Scientist: How does this nanobody sit on its target, a YheU family protein from Vibrio?

Target: MRIPHHLLSEETFESLVSQFVSEVEGSDLDPTLFSDRVQSAKDLIEKGEIIILFSEMEEAPFLLTKSQCIERFKRIPEYLS

Starting nanobody: QVQLVESGGGSVQAGGSLRLSCAASGSLSSFTAVGWFRQAPGKEREGVAALRTGDGVTYYANSVKGRFTVSLDNAKNTVYLQMNSLKPEDTALYYCAALYTKLHPSGRITARIYWGQGTQVTVSA

A model of the two together, with the target as the first chain:
């Protein structure tokens, strides 16, 4: 199920985005500050380029890019679907 | 454990109005979001409207914007769906839902959806 970010609490949204940025960036040296990368990811979520998903089976939220959604689901899910 | 019970479903002619209610056995303010889903025969369940409990931010599916209004009465522990200008395509079983989220000390996030049993809405041409 795809979730609009506005339906998550601020602390849950912040933690989810921060975890995504940490996993994608790894340990690489990058001149962009971590907080700037978190904000960039939030902006991409607002644009619909990064998708918040919820697995009812795993009882957990996770993030995918548009490309990852197409690869996995063959489409971009609609909100609350 | 929370129980959600919907009411207010029924039959109405196109252009009519209905108000759905969902009473909760536990405090709805303890959930992250509450809302309404619907399922028509042979279709997948779809989200209709939702509300973040903390500040009342709302979401509406494009097909219902301007016609449906979700609201929460914390004192009555009830979420409502006001449905105006009903169309035959609004015919479905309507479910109340509540989203619980928890940020664990480890940083793990869990999320759980609680579902009602549903109430039937039928809109005739």
């Amino acid at each position: 199920m795809r979730i609009p970010h506005h339906l998550l609490s601020e602390e849950t949204f912040e933690s989810l985005v921060s975890q995504f940025v940490s996993e994608v960036e790894g340990s690489d040296l990058d001149p962009t500050l971590f907080s700037d990368r978190v904000q960039s990811a939030k902006d991409l979520i607002e644009k619909g380029e990064i998708i918040i998903l919820f697995s009812e089976m795993e009882e957990a939220p996770f993030l995918l890019t548009k490309s990852q959604c197409i690869e996995r689901f063959k489409r971009i899910p609609e909100y609350l679907s | 454990q929370v129980q959600l019970v919907e009411s207010g479903g029924g039959s109405v002619q196109a252009g009519g109005s209905l108000r759905l209610s969902c009473a909760a056995s536990g405090s709805l303010s303890s959930f992250t979001a509450v809302g309404w889903f619907r399922q028509a025969p042979g279709k997948e369940r779809e989200g209709v409207a939702a509300l973040r409990t903390g500040d009342g931010v709302t979401y509406y599916a494009n097909s219902v914007k301007g016609r449906f209004t979700v609201s929460l009465d914390n004192a009555k522990n009830t979420v409502y769906l006001q449905m105006n200008s009903l169309k035959p395509e609004d015919t479905a079983l309507y479910y109340c839902a509540a989203l619980y989220t928890k940020l664990h000390p480890s940083g793990r996030i869990t999320a759980r959806i609680y579902w009602g049993q549903g109430t039937q809405v039928t809109v005739s041409a």

Colleague: Numbering each chain sequentially, CDR1 and CDR2 cover the target's H6, L7 and L8. CDR3 reaches target helix residues E11 to L16 and strand residues F54 and E59, while the framework meets target M1 and L80. All structures here are modeled, and the binding effects are estimates that no experiment has tested.

Scientist: What does R52→Y do? That CDR2 arginine hydrogen-bonds to the backbone of target H6 and L8, and rests against H6 and L7.

Colleague: It comes out far behind in the prediction, with no reliable pose. Tyrosine probably cannot replace arginine's spread of hydrogen-bond donors.

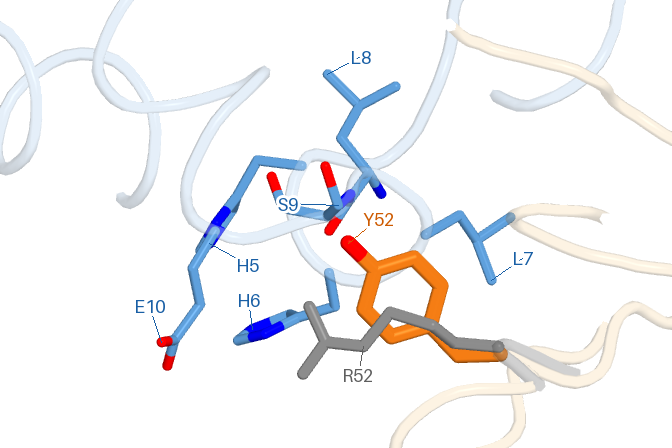
R52→Y overlaid on the earlier pose near target H6 to L8, with the old side chain gray, the new orange and target residues blue. Each close-up shows one of several predicted models, with close polar atoms joined by dashes; only those that persist from model to model count as bonds in the text.

Scientist: And R52→Y + L103→R? Binder L103 lies against target E11 and S15.

Colleague: This also scores far below the start, without a credible placement. R52→Y alone does that, so arginine at 103 cannot be judged.

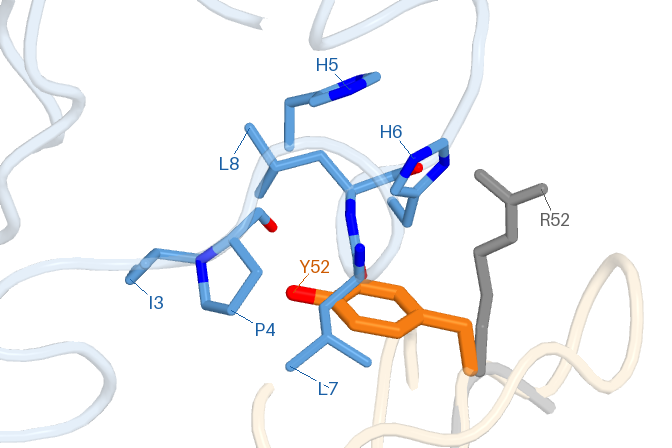
R52→Y overlaid on the earlier pose, beside target I3 to L8.

Scientist: What about V57→Y + L103→N? Binder V57 touches target H6, and L103 meets E11 and S15.

Colleague: The pair is predicted to improve binding and becomes the baseline. Y57 covers target H6 and L7, while N103 contacts E11 and hydrogen-bonds to T12. Broader packing or a better polar match could be responsible.

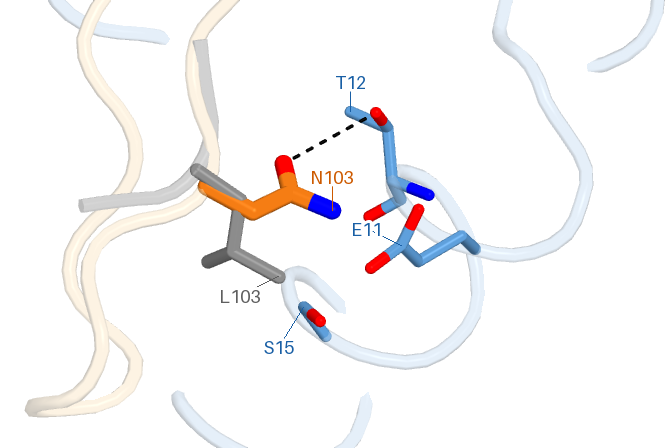
L103→N beside target E11, T12 and S15.

Scientist: Binder T101 only grazes target T12. How does T101→R fare?

Colleague: It is expected to hurt badly, and no trustworthy pose emerges. A long, charged side chain may not fit there.

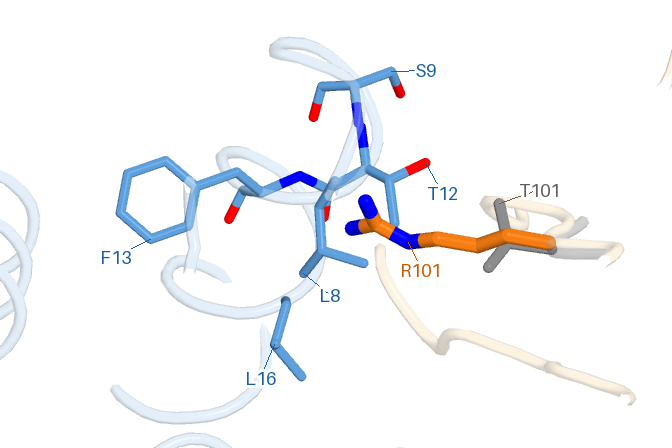
T101→R overlaid on the earlier pose, near target L8, T12 and L16.

Scientist: And Y59→F, whose tyrosine lies against target P4, L7, Y79 and L80?

Colleague: The prediction is essentially unchanged, so tyrosine stays. Phenylalanine keeps those contacts except L7, suggesting the hydroxyl is dispensable.

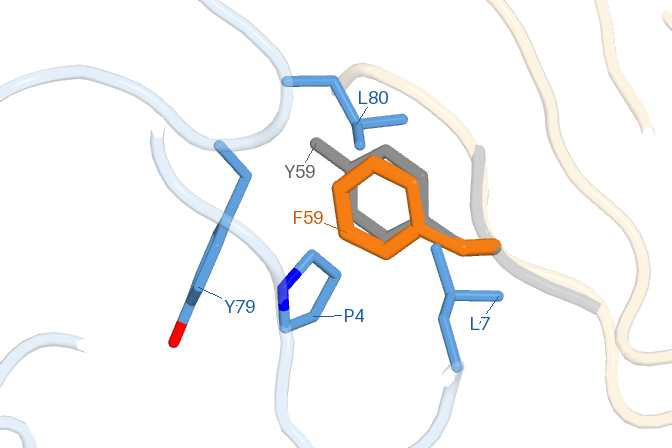
Y59→F among target P4, L7, Y79 and L80.

Scientist: Binder R112 forms a salt bridge with target E59. What of R112→K?

Colleague: It scores level with the baseline and is not kept. Lysine preserves the bridge, so either positive side chain seems to serve.

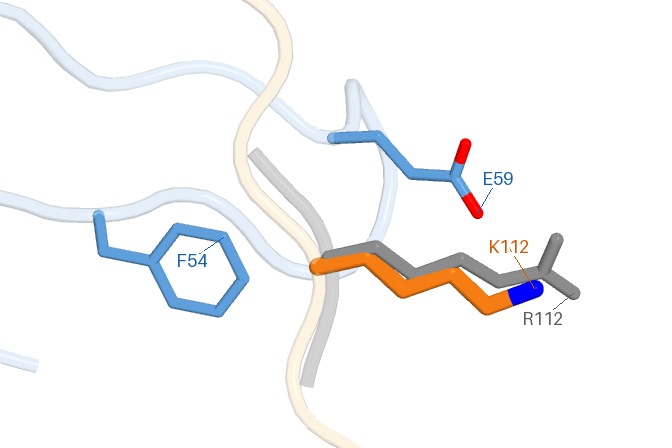
R112→K near target F54 and E59.

Scientist: How about A111→M? The alanine touches target F54 and makes a backbone hydrogen bond with E59.

Colleague: That mutant is predicted to bind more tightly and is the new baseline. Methionine retains both interactions and reaches target L8 and P61, probably filling hydrophobic space that alanine leaves empty. Elsewhere, binder E44 gains a salt bridge with target R75.

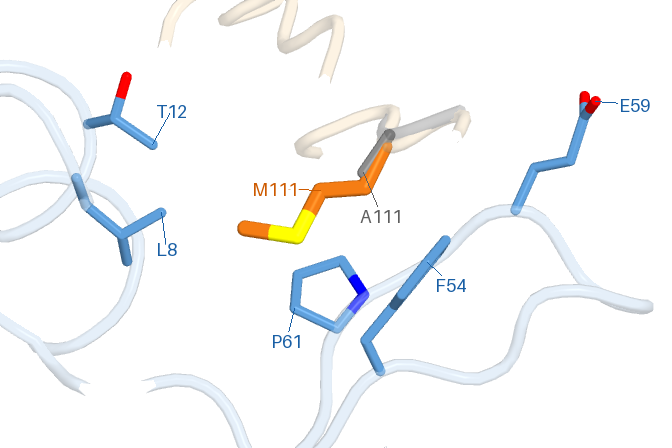
A111→M near target L8, F54, E59 and P61.

Scientist: And Y57→S + M111→A? Binder Y57 covers target H6 and L7, and M111 reaches L8, F54 and P61.

Colleague: This comes out behind in the prediction. Serine hardly reaches H6 or L7, and alanine loses L8 and P61. Undoing the methionine's gain is a plausible cause, though serine's share is not isolated.

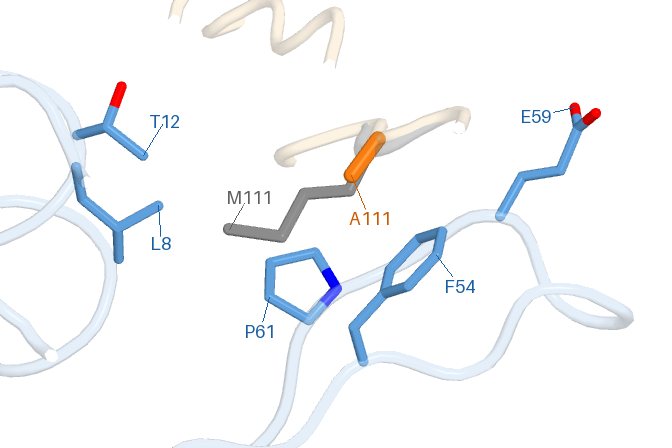
M111→A near target L8, F54, E59 and P61.

Scientist: What about Y59→N + G107→S? Binder Y59 spans target P4, L7, Y79 and L80, while G107 skims S15 and Q19.

Colleague: Binding is predicted to be much weaker. N59 hydrogen-bonds to target Y79 but abandons the others, and S107 remains peripheral. Since phenylalanine is tolerated at 59, I suspect the missing ring, although replacing glycine could also strain CDR3.

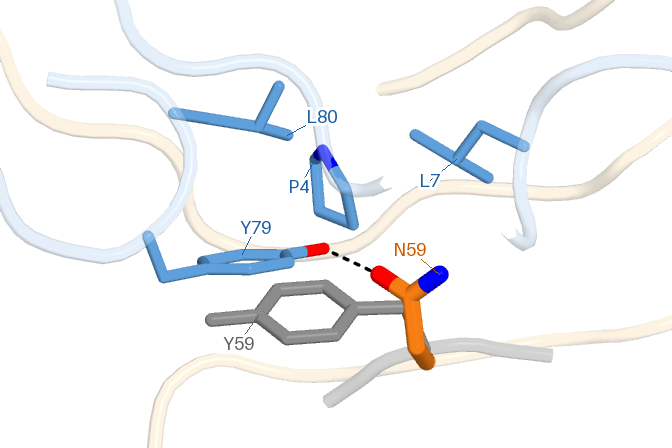
Y59→N among target P4, L7, Y79 and L80.

Scientist: Take R52→L + T101→Y + I113→V. Binder R52 holds the target's H6 and L8 backbone, T101 brushes T12, and I113 touches M1 and F54.

Colleague: It scores far below the baseline and has no dependable pose. Leucine cannot make arginine's hydrogen bonds, and tyrosine may crowd position 101, but the effects cannot be separated.

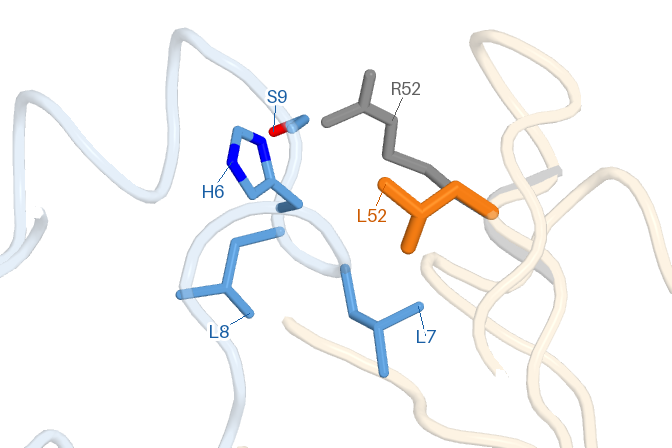
R52→L overlaid on the earlier pose, beside target H6 to S9.

Scientist: And A33→R + T101→I + S106→T? Those binder residues lightly touch target L7, T12 and Q19, respectively.

Colleague: They are predicted to impair binding severely, leaving the placement uncertain. Arginine beside the hydrophobic L7 is one suspect, with no contacts to confirm it.

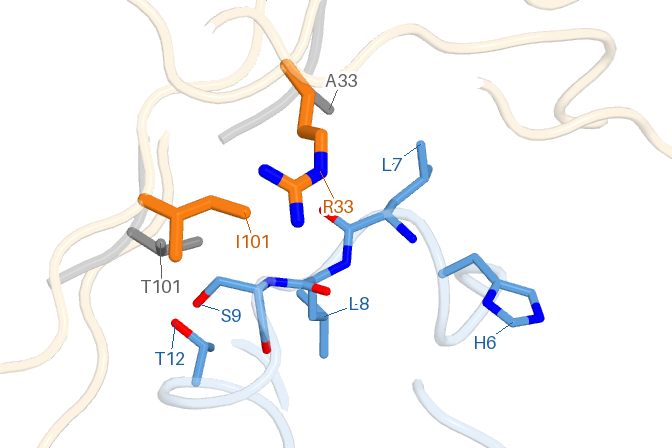
A33→R and T101→I near target L7, L8 and T12.

Scientist: What of N103→T + G107→N? Binder N103 hydrogen-bonds to target T12, and G107 skims S15 and Q19.

Colleague: The prediction barely moves, and the baseline stands. T103 loses the bond to T12 while N107 gains one to S15, so they may offset each other.

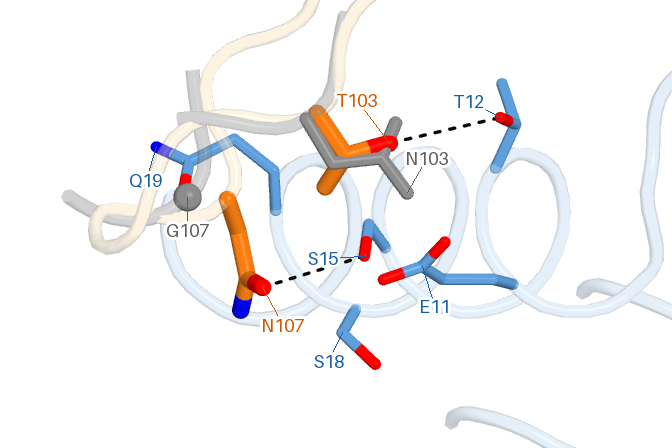
N103→T and G107→N along target E11, T12, S15 and Q19.

Scientist: How about T32→M + A33→I + T101→V? Binder T32 rests on target L8, while A33 and T101 just graze L7 and T12.

Colleague: This comes out ahead in the prediction, and all three carry forward. M32 contacts target L8 and S9, I33 presses on L7, and V101 settles against T12. Binder L99 also gains target F54, though M111 loses L8. Snugger nonpolar packing probably helps, but no single mutation can take the credit.

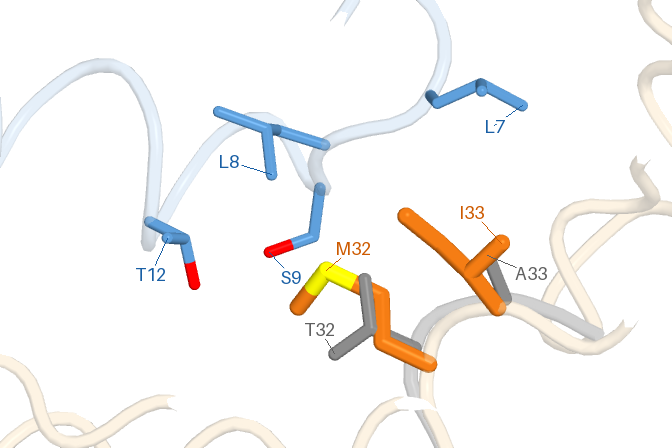
T32→M and A33→I beside target L7, L8, S9 and T12.

Scientist: Binder I113 now touches target F54 and E56. What does I113→S do?

Colleague: Predicted binding holds steady, and isoleucine remains. Serine still touches F54 and hydrogen-bonds to E56, while binder W115 loses its own bond to E56, perhaps an even trade.

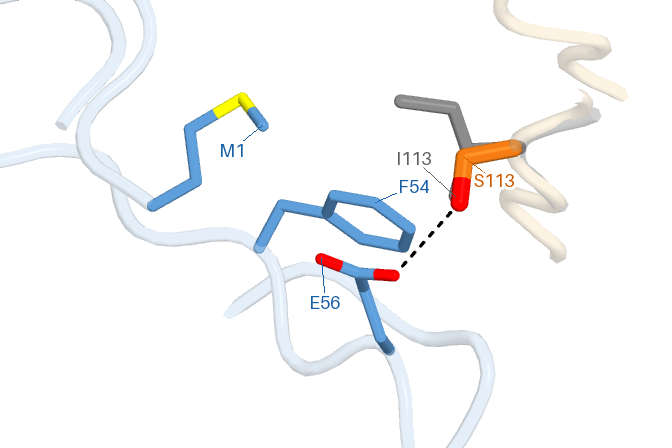
I113→S near target M1, F54 and E56.

Scientist: And I33→M + N103→F + T110→S? Binder I33 contacts target L7, N103 hydrogen-bonds to E11 and T12, and T110 brushes E59.

Colleague: That mutant is expected to hurt greatly, with no convincing pose. Phenylalanine may be too bulky at 103, or methionine may fit L7 poorly; the cause is unresolved.

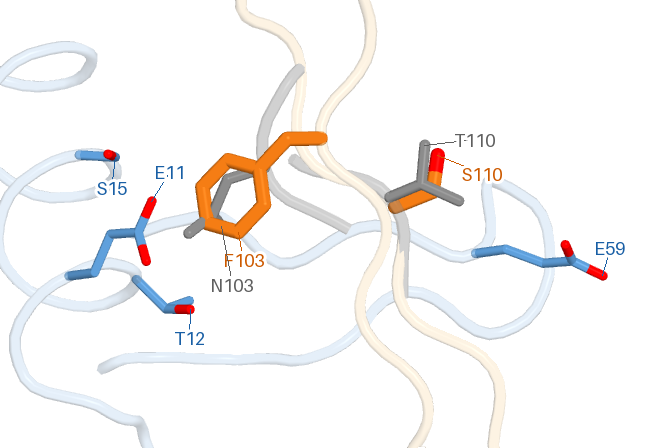
N103→F and T110→S near target E11, T12, S15 and E59.

Scientist: What about Y57→T + L99→I + I113→V? Binder Y57 covers target H6 and L7, L99 meets F54, and I113 touches F54 and E56.

Colleague: It scores about even and is not adopted. T57 keeps H6, I99 only grazes M1 and F54, and V113 retains both partners. These positions appear forgiving.

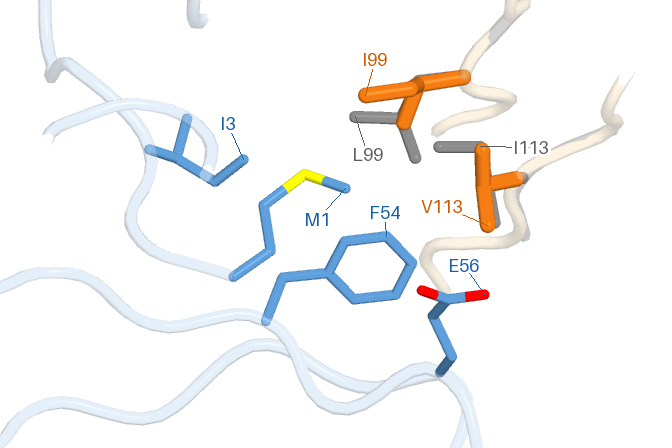
I113→V and L99→I near target M1, I3, F54 and E56.

Scientist: And Y57→S + N103→L + R112→K? The old residues cover target H6 and L7, hydrogen-bond to E11 and T12, and form a salt bridge with E59, respectively.

Colleague: Predicted binding is about the same, so the baseline stays. S57 makes little contact, L103 lies against target E11 and S15, and K112 touches E59 without the bridge. New backbone hydrogen bonds, from binder T58 to target H6 and binder G107 to target S15, may compensate.

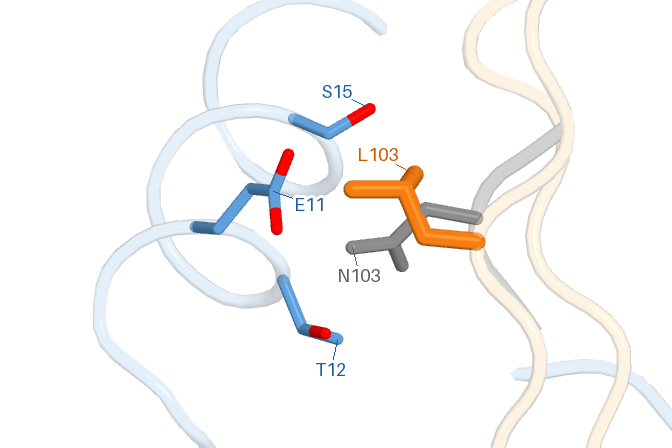
N103→L beside target E11, T12 and S15.

Scientist: Which design is best overall?

Colleague: The one carrying T32→M + A33→I + V57→Y + T101→V + L103→N + A111→M. It is predicted to bind far more tightly than the start, with a confidently modeled interface.

Final nanobody: QVQLVESGGGSVQAGGSLRLSCAASGSLSSFMIVGWFRQAPGKEREGVAALRTGDGYTYYANSVKGRFTVSLDNAKNTVYLQMNSLKPEDTALYYCAALYVKNHPSGRITMRIYWGQGTQVTVSA

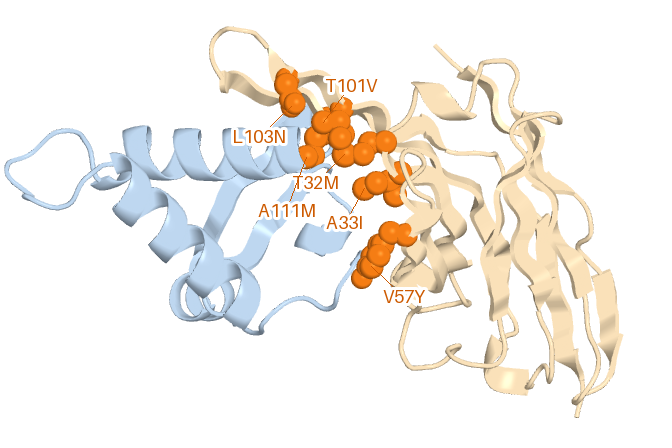
The final complex, with the target pale blue, the binder pale orange and the changed side chains as orange spheres.

Scientist: So what does this target want from a binder?

Colleague: The predictions favor arginine at binder position 52 for the target's H6 and L8 backbone, an aromatic ring at 59 for P4, Y79 and L80, and methionine at 111 for F54 and P61. As a group, nonpolar residues at 32, 33 and 101 suit target L8, L7 and T12. Binder F37, G47 and I109 also contribute contacts but are never varied. Positions 57, 112 and 113 allow some latitude, as does 103 among modestly sized residues. The predictions argue against replacing R52 or putting arginine at 101 and, less certainly, against removing the ring at 59, placing arginine at 33 or adding bulky rings at 101 or 103.